# Editing a nanobody against a bacterial sulfurtransferase

The starting design is a nanobody of 122 residues, directed at a sulfurtransferase from Gammaproteobacteria.

Target: MLTADPLRRDSEGYLFDPEQWSETVAEAMAREADLTLSDDHWNVLRFMRRHLASEGVAPDVRHVVDFLVAQGELDKKRAKEHLFKLFPYGYMQQACKIAGFQRPRAWSTG

Starting design: QVQLVESGGGSVQAGGSLRLSCAASGSTSGIINMGWYRQAPGKQRELVAAIYSSGFKNYADFVKGRFTISRDNAKNTVYLQMNSLKPEDTAVYYCKANLFSRDDPDLTEPYWGQGTQVTVSS

Modelled complex:
Amino acid sequence: MLTADPLRRDSEGYLFDPEQWSETVAEAMAREADLTLSDDHWNVLRFMRRHLASEGVAPDVRHVVDFLVAQGELDKKRAKEHLFKLFPYGYMQQACKIAGFQRPRAWSTG
Amino acid sequence: QVQLVESGGGSVQAGGSLRLSCAASGSTSGIINMGWYRQAPGKQRELVAAIYSSGFKNYADFVKGRFTISRDNAKNTVYLQMNSLKPEDTAVYYCKANLFSRDDPDLTEPYWGQGTQVTVSS
Repeated sequence: MLTADPLRRDSEGYLFDPEQWSETVAEAMAREADLTLSDDHWNVLRFMRRHLASEGVAPDVRHVVDFLVAQGELDKKRAKEHLFKLFPYGYMQQACKIAGFQRPRAWSTG
Repeated sequence: QVQLVESGGGSVQAGGSLRLSCAASGSTSGIINMGWYRQAPGKQRELVAAIYSSGFKNYADFVKGRFTISRDNAKNTVYLQMNSLKPEDTAVYYCKANLFSRDDPDLTEPYWGQGTQVTVSS
């Protein structure tokens, strides 16, 4: 079943406007990569969205790893392994895209 | 609002095997992981193994391949196959489920079973 998504996305598939994100959009984006979002995926994605809302900036991979460690059950090594298993194509290219973040800016002098 | 029911405990000779089961019921949506802890008399409760909804598994170092955790997602049931049991494995084994906290979504809310006794005689 195709999911129609009229939202504006850049050439690599990132949302232009993170405020147009929804969990339905996230599911549609994950399906493009043949990924079905489990409760483990949602645990991470919802943290990423909360971090953006509270801190004003998207979390980097270290913030997500620390979050998983703080929830207990995992040390830092296991948390990294867990995160890689959830998003095998990478934090920036897969997790951030599904979480509805804008494409990371190119390096700048500013 | 999750209830956990353990089964499969009992007495066994050293070198033997047991299989523990833990069935989750109630409001089971949002379970992040399920697993097993154990507590021997006079000791602190310690992690044995946990399995995540994605299938990721985490084992305590003392398991050393003797125990295998598995999950039947359709039944919300987690199993612990315990092989090569030793007298030091004697403990009450508790099932635990972690769900998203309703009060702070960055945290989890643990639910515990009543425990099942495992006794390994030499």

Numbering runs sequentially along each chain, without an antibody scheme. The nanobody's CDR2 lies against the target's helical residues D40, H82 and K85. Framework Y37, with K96 and N98 of CDR3, converges on E73 in a target loop, while the rest of CDR3 reaches toward the target's N43, R50 and Q71.

All structures and outcomes here come from computation, not experiment. Each mutant is built from and compared with the parent sequence, meaning the best design so far. Edits are always to the binder.

## 1. P to E at position 105

Once this CDR3 edit is considered, binding is expected to fall sharply. P105 rests against the target's R50 and hydrogen-bonds to it through the backbone. Glutamate might seem a natural partner for arginine, but the mutant cannot be placed reliably on the target, so the cause is unclear.

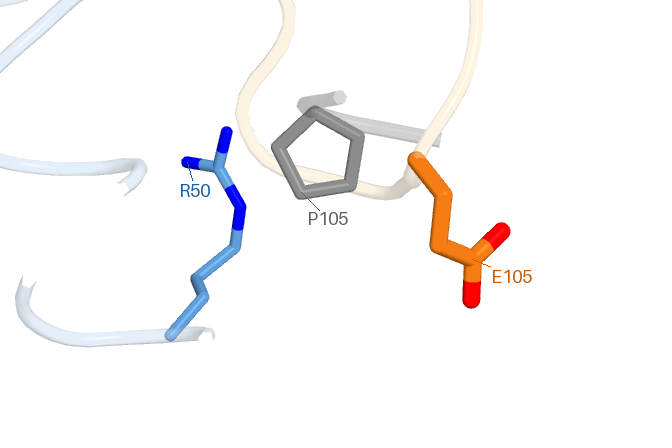
P to E at position 105 near the target's R50, overlaid on the earlier pose, with the old side chain gray, the new one orange and target residues blue. The close-ups each come from a single predicted structure, whose polar contacts are dashed; the discussion ignores those that don't recur across predictions.

## 2. N to G at position 98

With glycine here, the binder is predicted to underperform the parent sequence badly. N98 in CDR3 hydrogen-bonds to the target's E73, and the mutant has no dependable binding pose. Glycine removes the amide and may also loosen the loop.

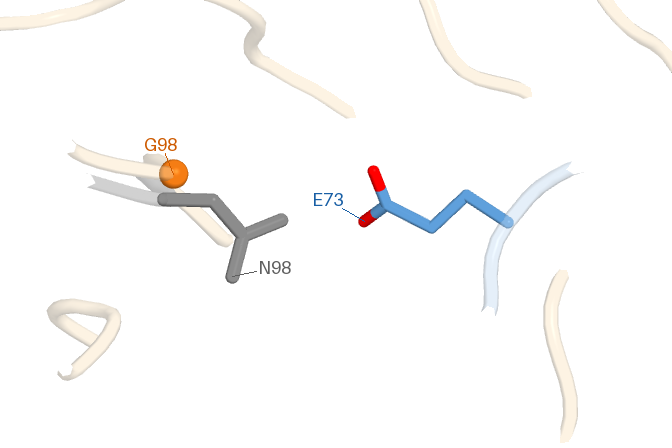
N to G at position 98, with the target's E73.

## 3. S to R at position 53

This CDR2 mutant is predicted to show weaker binding than the parent sequence. S53 hydrogen-bonds to both the side chain and backbone of the target's D40. Arginine trades these for a salt bridge with D39, while the binder's A50 gains contact with E73. An exposed charge pair seems a poor substitute for serine's close fit.

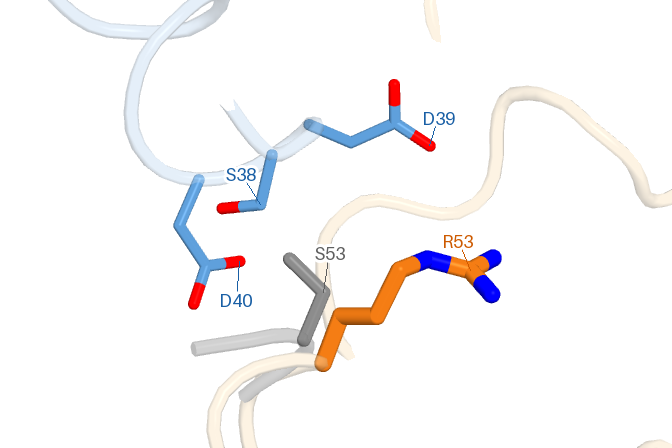
S to R at position 53, with the target's S38, D39 and D40.

## 4. Y to I at position 52

Under this edit, predicted affinity drops steeply. The Y52 ring in CDR2 nestles against the target's D40, L74 and H82. With isoleucine, no trustworthy pose emerges, perhaps because a shorter, branched side chain cannot cover the same surface.

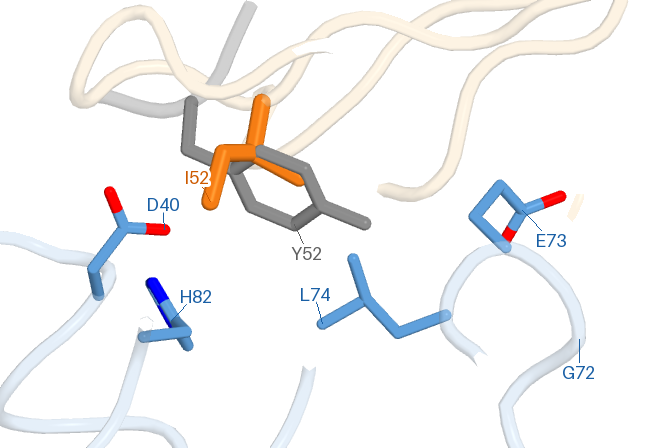
Y to I at position 52, with the target's D40, G72, E73, L74 and H82.

## 5. N to D at position 58

Assuming the binder acquires this edit, the complex is expected to be far less stable. N58 in CDR2 touches the target's L74 and hydrogen-bonds to R78 and the E73 backbone. The mutant's placement is uncertain. Aspartate keeps the shape, but it probably suffers from losing a hydrogen-bond donor and bringing negative charge near E73.

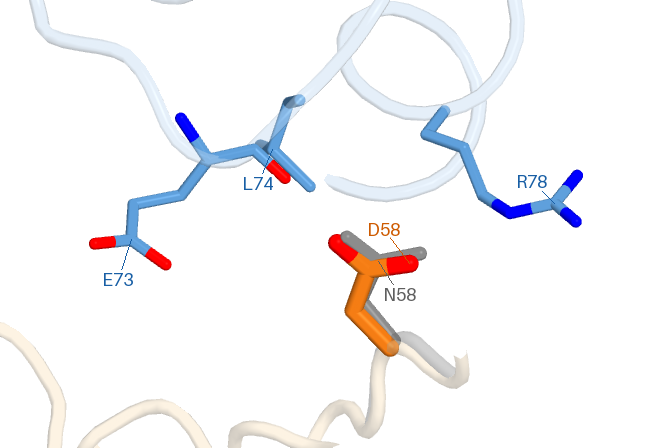
N to D at position 58, overlaid on the earlier pose, with the target's E73, L74 and R78.

## 6. N to R at position 33 and P to V at position 105

Once both edits are considered, binding is expected to decrease greatly. N33 in CDR1 only grazes the target's E73, while P105 meets R50. No reliable complex is found, and neither edit can be blamed individually.

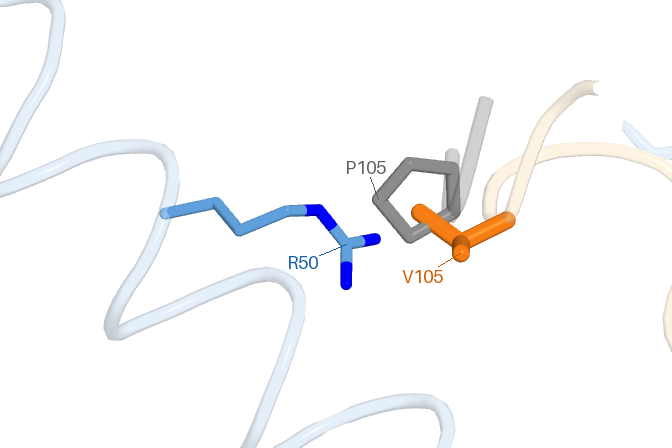
P to V at position 105, with the target's R50.

## 7. P to I at position 105

With isoleucine here, the binder is predicted to outperform the parent sequence. Position 105 leaves the target's R50 for R46, a helical turn away, where it may lie along the arginine's hydrocarbon stem. The binder's I32, L47 and S53 gain contacts with N43, E73 and S38 respectively, while T108 loses Q71. The benefit may therefore reflect a wider resettling. This mutant becomes the parent sequence.

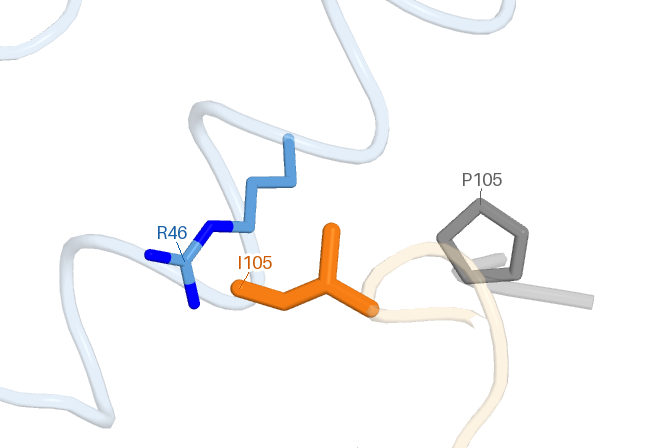
P to I at position 105, with the old binder overlaid on the new pose and the target's R46 drawn.

## 8. L to Y at position 107

This mutant is expected to bind on par with the parent sequence. Neither side chain at this CDR3 position keeps steady contact with the target. The binder's S53 loses its hydrogen bond to S38, and D106 its salt bridge with R50, at no apparent net cost. L107 stays.

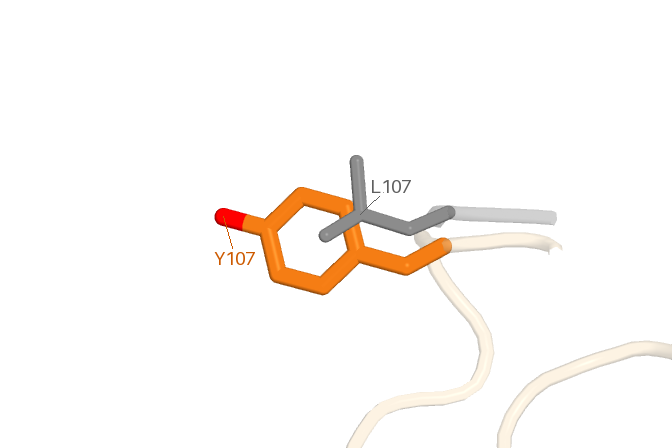
L to Y at position 107, with no target residue near enough to draw.

## 9. Y to F at position 52

Under this edit, predicted affinity rises. Phenylalanine keeps the ring's contacts with the target's D40, L74 and H82, and the binder's Y37 gains a hydrogen bond to the G72 backbone. The S53 bond to S38 and the D106 salt bridge with R50 disappear. The site seems to suit a ring without a hydroxyl, which can be costly to bury. F52 joins I105 in the parent sequence.

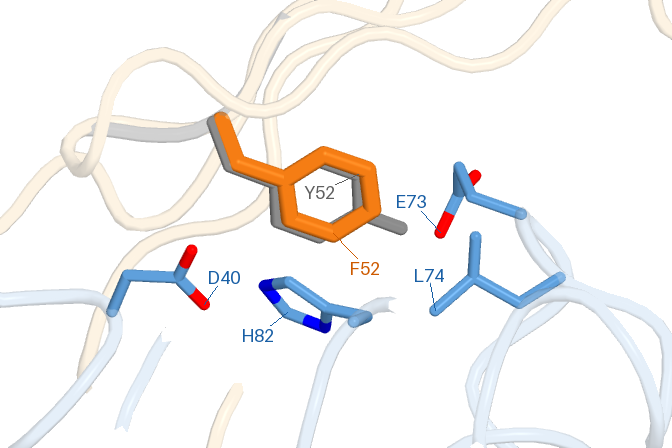
Y to F at position 52, with the target's D40, E73, L74 and H82.

## 10. L to D at position 107

Assuming the binder takes aspartate here, the modelled complex is about as stable as before. Both side chains merely brush the target's R50, and no salt bridge forms despite the opposite charges. The edit is not kept.

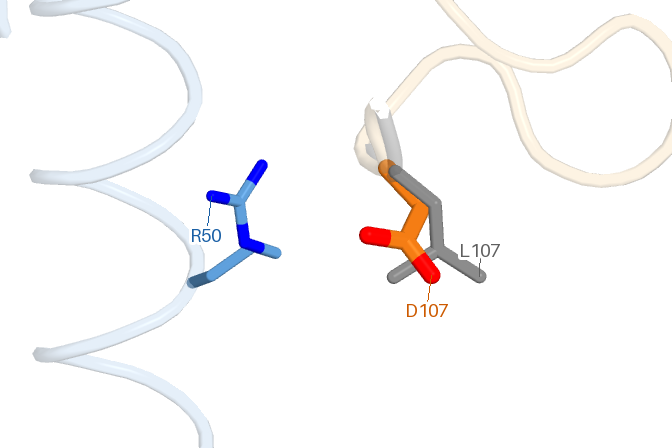
L to D at position 107, with the target's R50.

## 11. S to H at position 54

Once this CDR2 edit is considered, binding is expected to decrease. S54 hydrogen-bonds to the target's D40 through its side chain. Histidine does so only through the backbone, although it also reaches H41 and L86. The neighboring S53 shifts its bonding from the D39 backbone toward D40. The added surface apparently fails to make up for the lost hydroxyl.

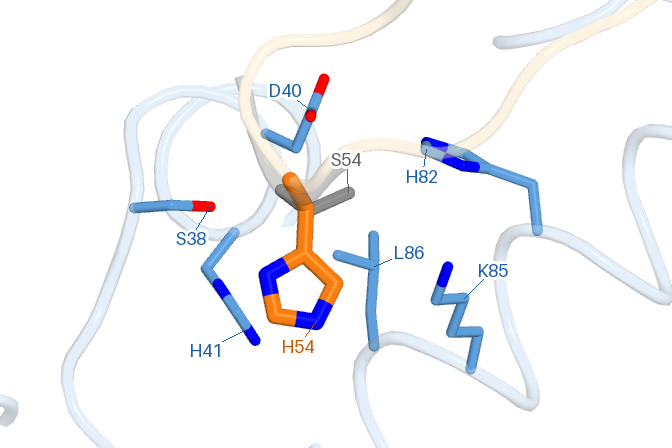
S to H at position 54, with the target's S38, D40, H41, H82, K85 and L86.

## 12. F to N at position 56 and T to S at position 108

With both edits, the binder is predicted to surpass the parent sequence. In CDR2, F56 lies against the target's L74, E81, H82 and K85. Asparagine keeps H82 and K85 and adds a hydrogen bond to H82. In CDR3, T108 only skims N43 and Q71, whereas serine hydrogen-bonds to Q71.

Elsewhere, the binder's F52 reaches E73, the Y59 backbone bonds to R78, and K96 bonds to the Q71 backbone. Small polar groups may let the surfaces settle closer, though the credit cannot be divided between the edits. Both enter the parent sequence.

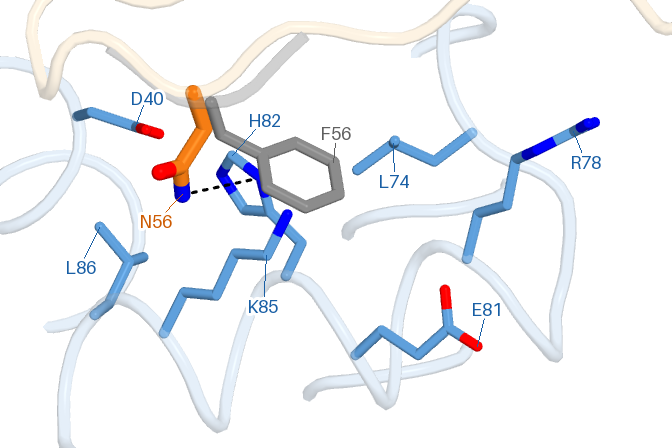
F to N at position 56, with the target's D40, L74, R78, E81, H82, K85 and L86.

## 13. S to F at position 54 and I to E at position 105

This mutant is predicted to bind far more weakly than the parent sequence. S54 bonds to the target's D40 and I105 leans on R46, but their replacements yield no credible pose. Bulk at 54 and glutamate at 105 have each fared poorly before, so either or both could be responsible.

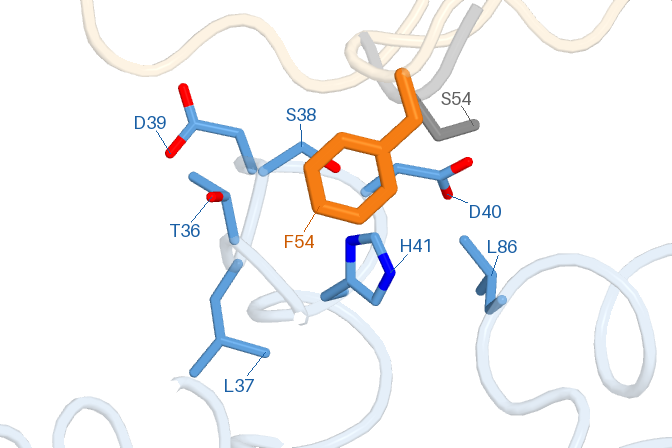
S to F at position 54, overlaid on the earlier pose, with the target's T36 through H41 and L86.

## 14. K to P at position 57 and N to T at position 98

Under these edits, predicted affinity plunges. K57 has no lasting target contact, while N98 bonds to the target's E73. The mutant cannot be positioned with confidence. Proline could distort CDR2, or threonine could fall short of E73.

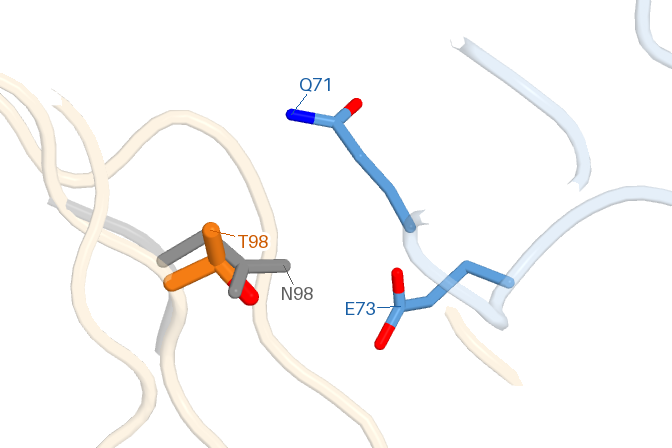
N to T at position 98, with the target's Q71 and E73.

## 15. F to L at position 100

Assuming the binder acquires leucine here, the complex is expected to be about as stable. F100 in CDR3 covers the target's D39, W42, N43 and R46, and leucine retains all but R46. The binder's I105 also loses R46 and F52 loses E73, but D106 escapes the like charge of E23. These changes may offset one another. F100 stays.

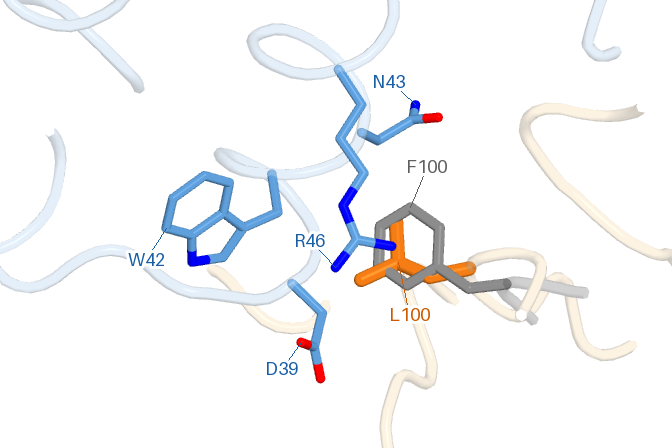
F to L at position 100, with the target's D39, W42, N43 and R46.

## 16. I to N at position 105

Once this edit is considered, binding is expected to stay level. A backbone hydrogen bond to the target's R46 replaces isoleucine's nonpolar contact. Hydrophobicity is thus apparently not required here, and loop placement may matter more. I105 is retained.

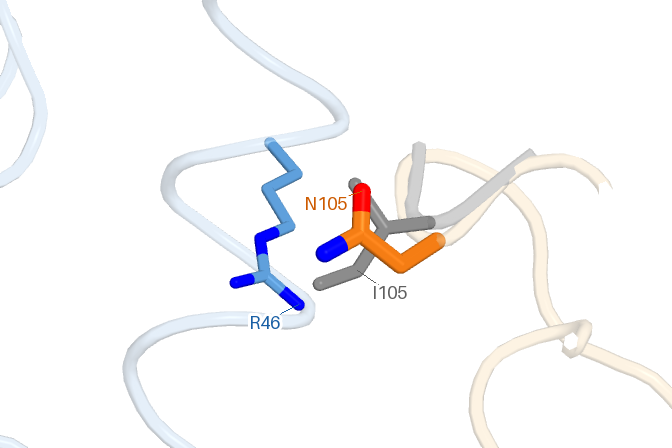
I to N at position 105, with the target's R46.

## 17. N to H at position 33 and N to W at position 56

With both edits, the binder is predicted to fall far behind the parent sequence. H33 adds a hydrogen bond to its existing contact with the target's E73. W56 still touches H82 and K85 but loses the hydrogen bond to H82. The binder's F52 loses D40 and E73, and S53 leaves the D39 backbone, although S53 and S54 gain bonds to D40. The larger side chains may displace CDR2, but their effects cannot be separated.

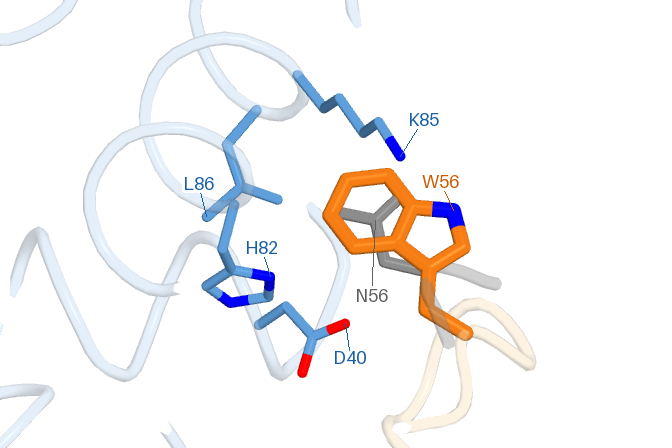
N to W at position 56, with the target's D40, H82, K85 and L86.

## 18. F to Y at position 52

This reversion is expected to bind much more weakly than the parent sequence. F52 sits among the target's D40, E73, L74 and H82, and restoring the hydroxyl leaves no convincing pose. The starting design accommodates tyrosine, so the intervening edits may have left less room for it.

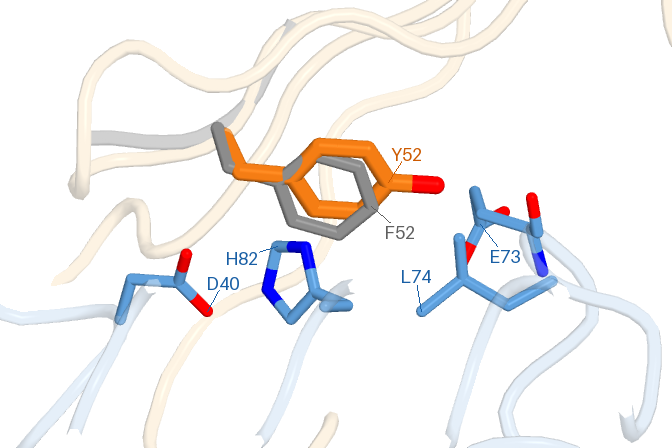
F to Y at position 52, overlaid on the earlier pose, with the target's D40, E73, L74 and H82.

## The final design and what the target wants

The best design is mutant 12, predicted to bind far better than the start, with a confidently modelled interface. It carries Y to F at position 52, F to N at position 56, P to I at position 105 and T to S at position 108.

Final design: QVQLVESGGGSVQAGGSLRLSCAASGSTSGIINMGWYRQAPGKQRELVAAIFSSGNKNYADFVKGRFTISRDNAKNTVYLQMNSLKPEDTAVYYCKANLFSRDDIDLSEPYWGQGTQVTVSS

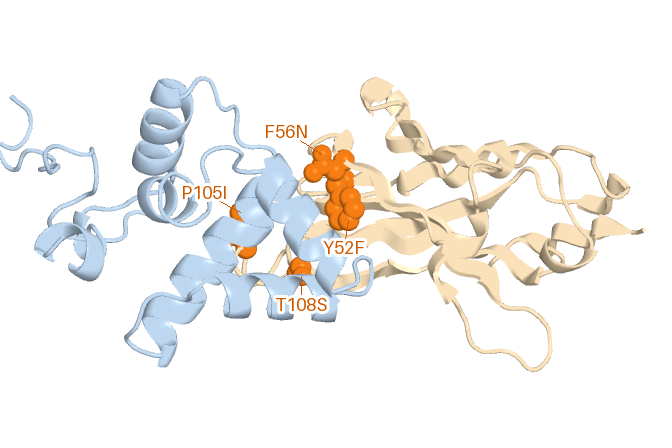
The final complex, with the target pale blue, the binder pale orange and the side chains changed from the start as orange spheres.

The predictions favor a compact CDR2, with phenylalanine at 52 against the target's D40, L74 and H82, and serines at 53 and 54 bonding around D39 and D40. They also favor donors around the target's E73: the binder's N58 and N98, alongside the untested Y37 and K96. N56 and S108, facing H82 and Q71, are favored as a pair.

Along the target's helix from D39 to R50, the predictions allow more freedom: phenylalanine or leucine at 100, isoleucine or asparagine at 105, and varied side chains at 107. They argue against bulk at 53 and 54, isoleucine or tyrosine at 52, and glycine at 98. They also disfavor aspartate at 58 and glutamate at 105, even though target arginines lie close to both.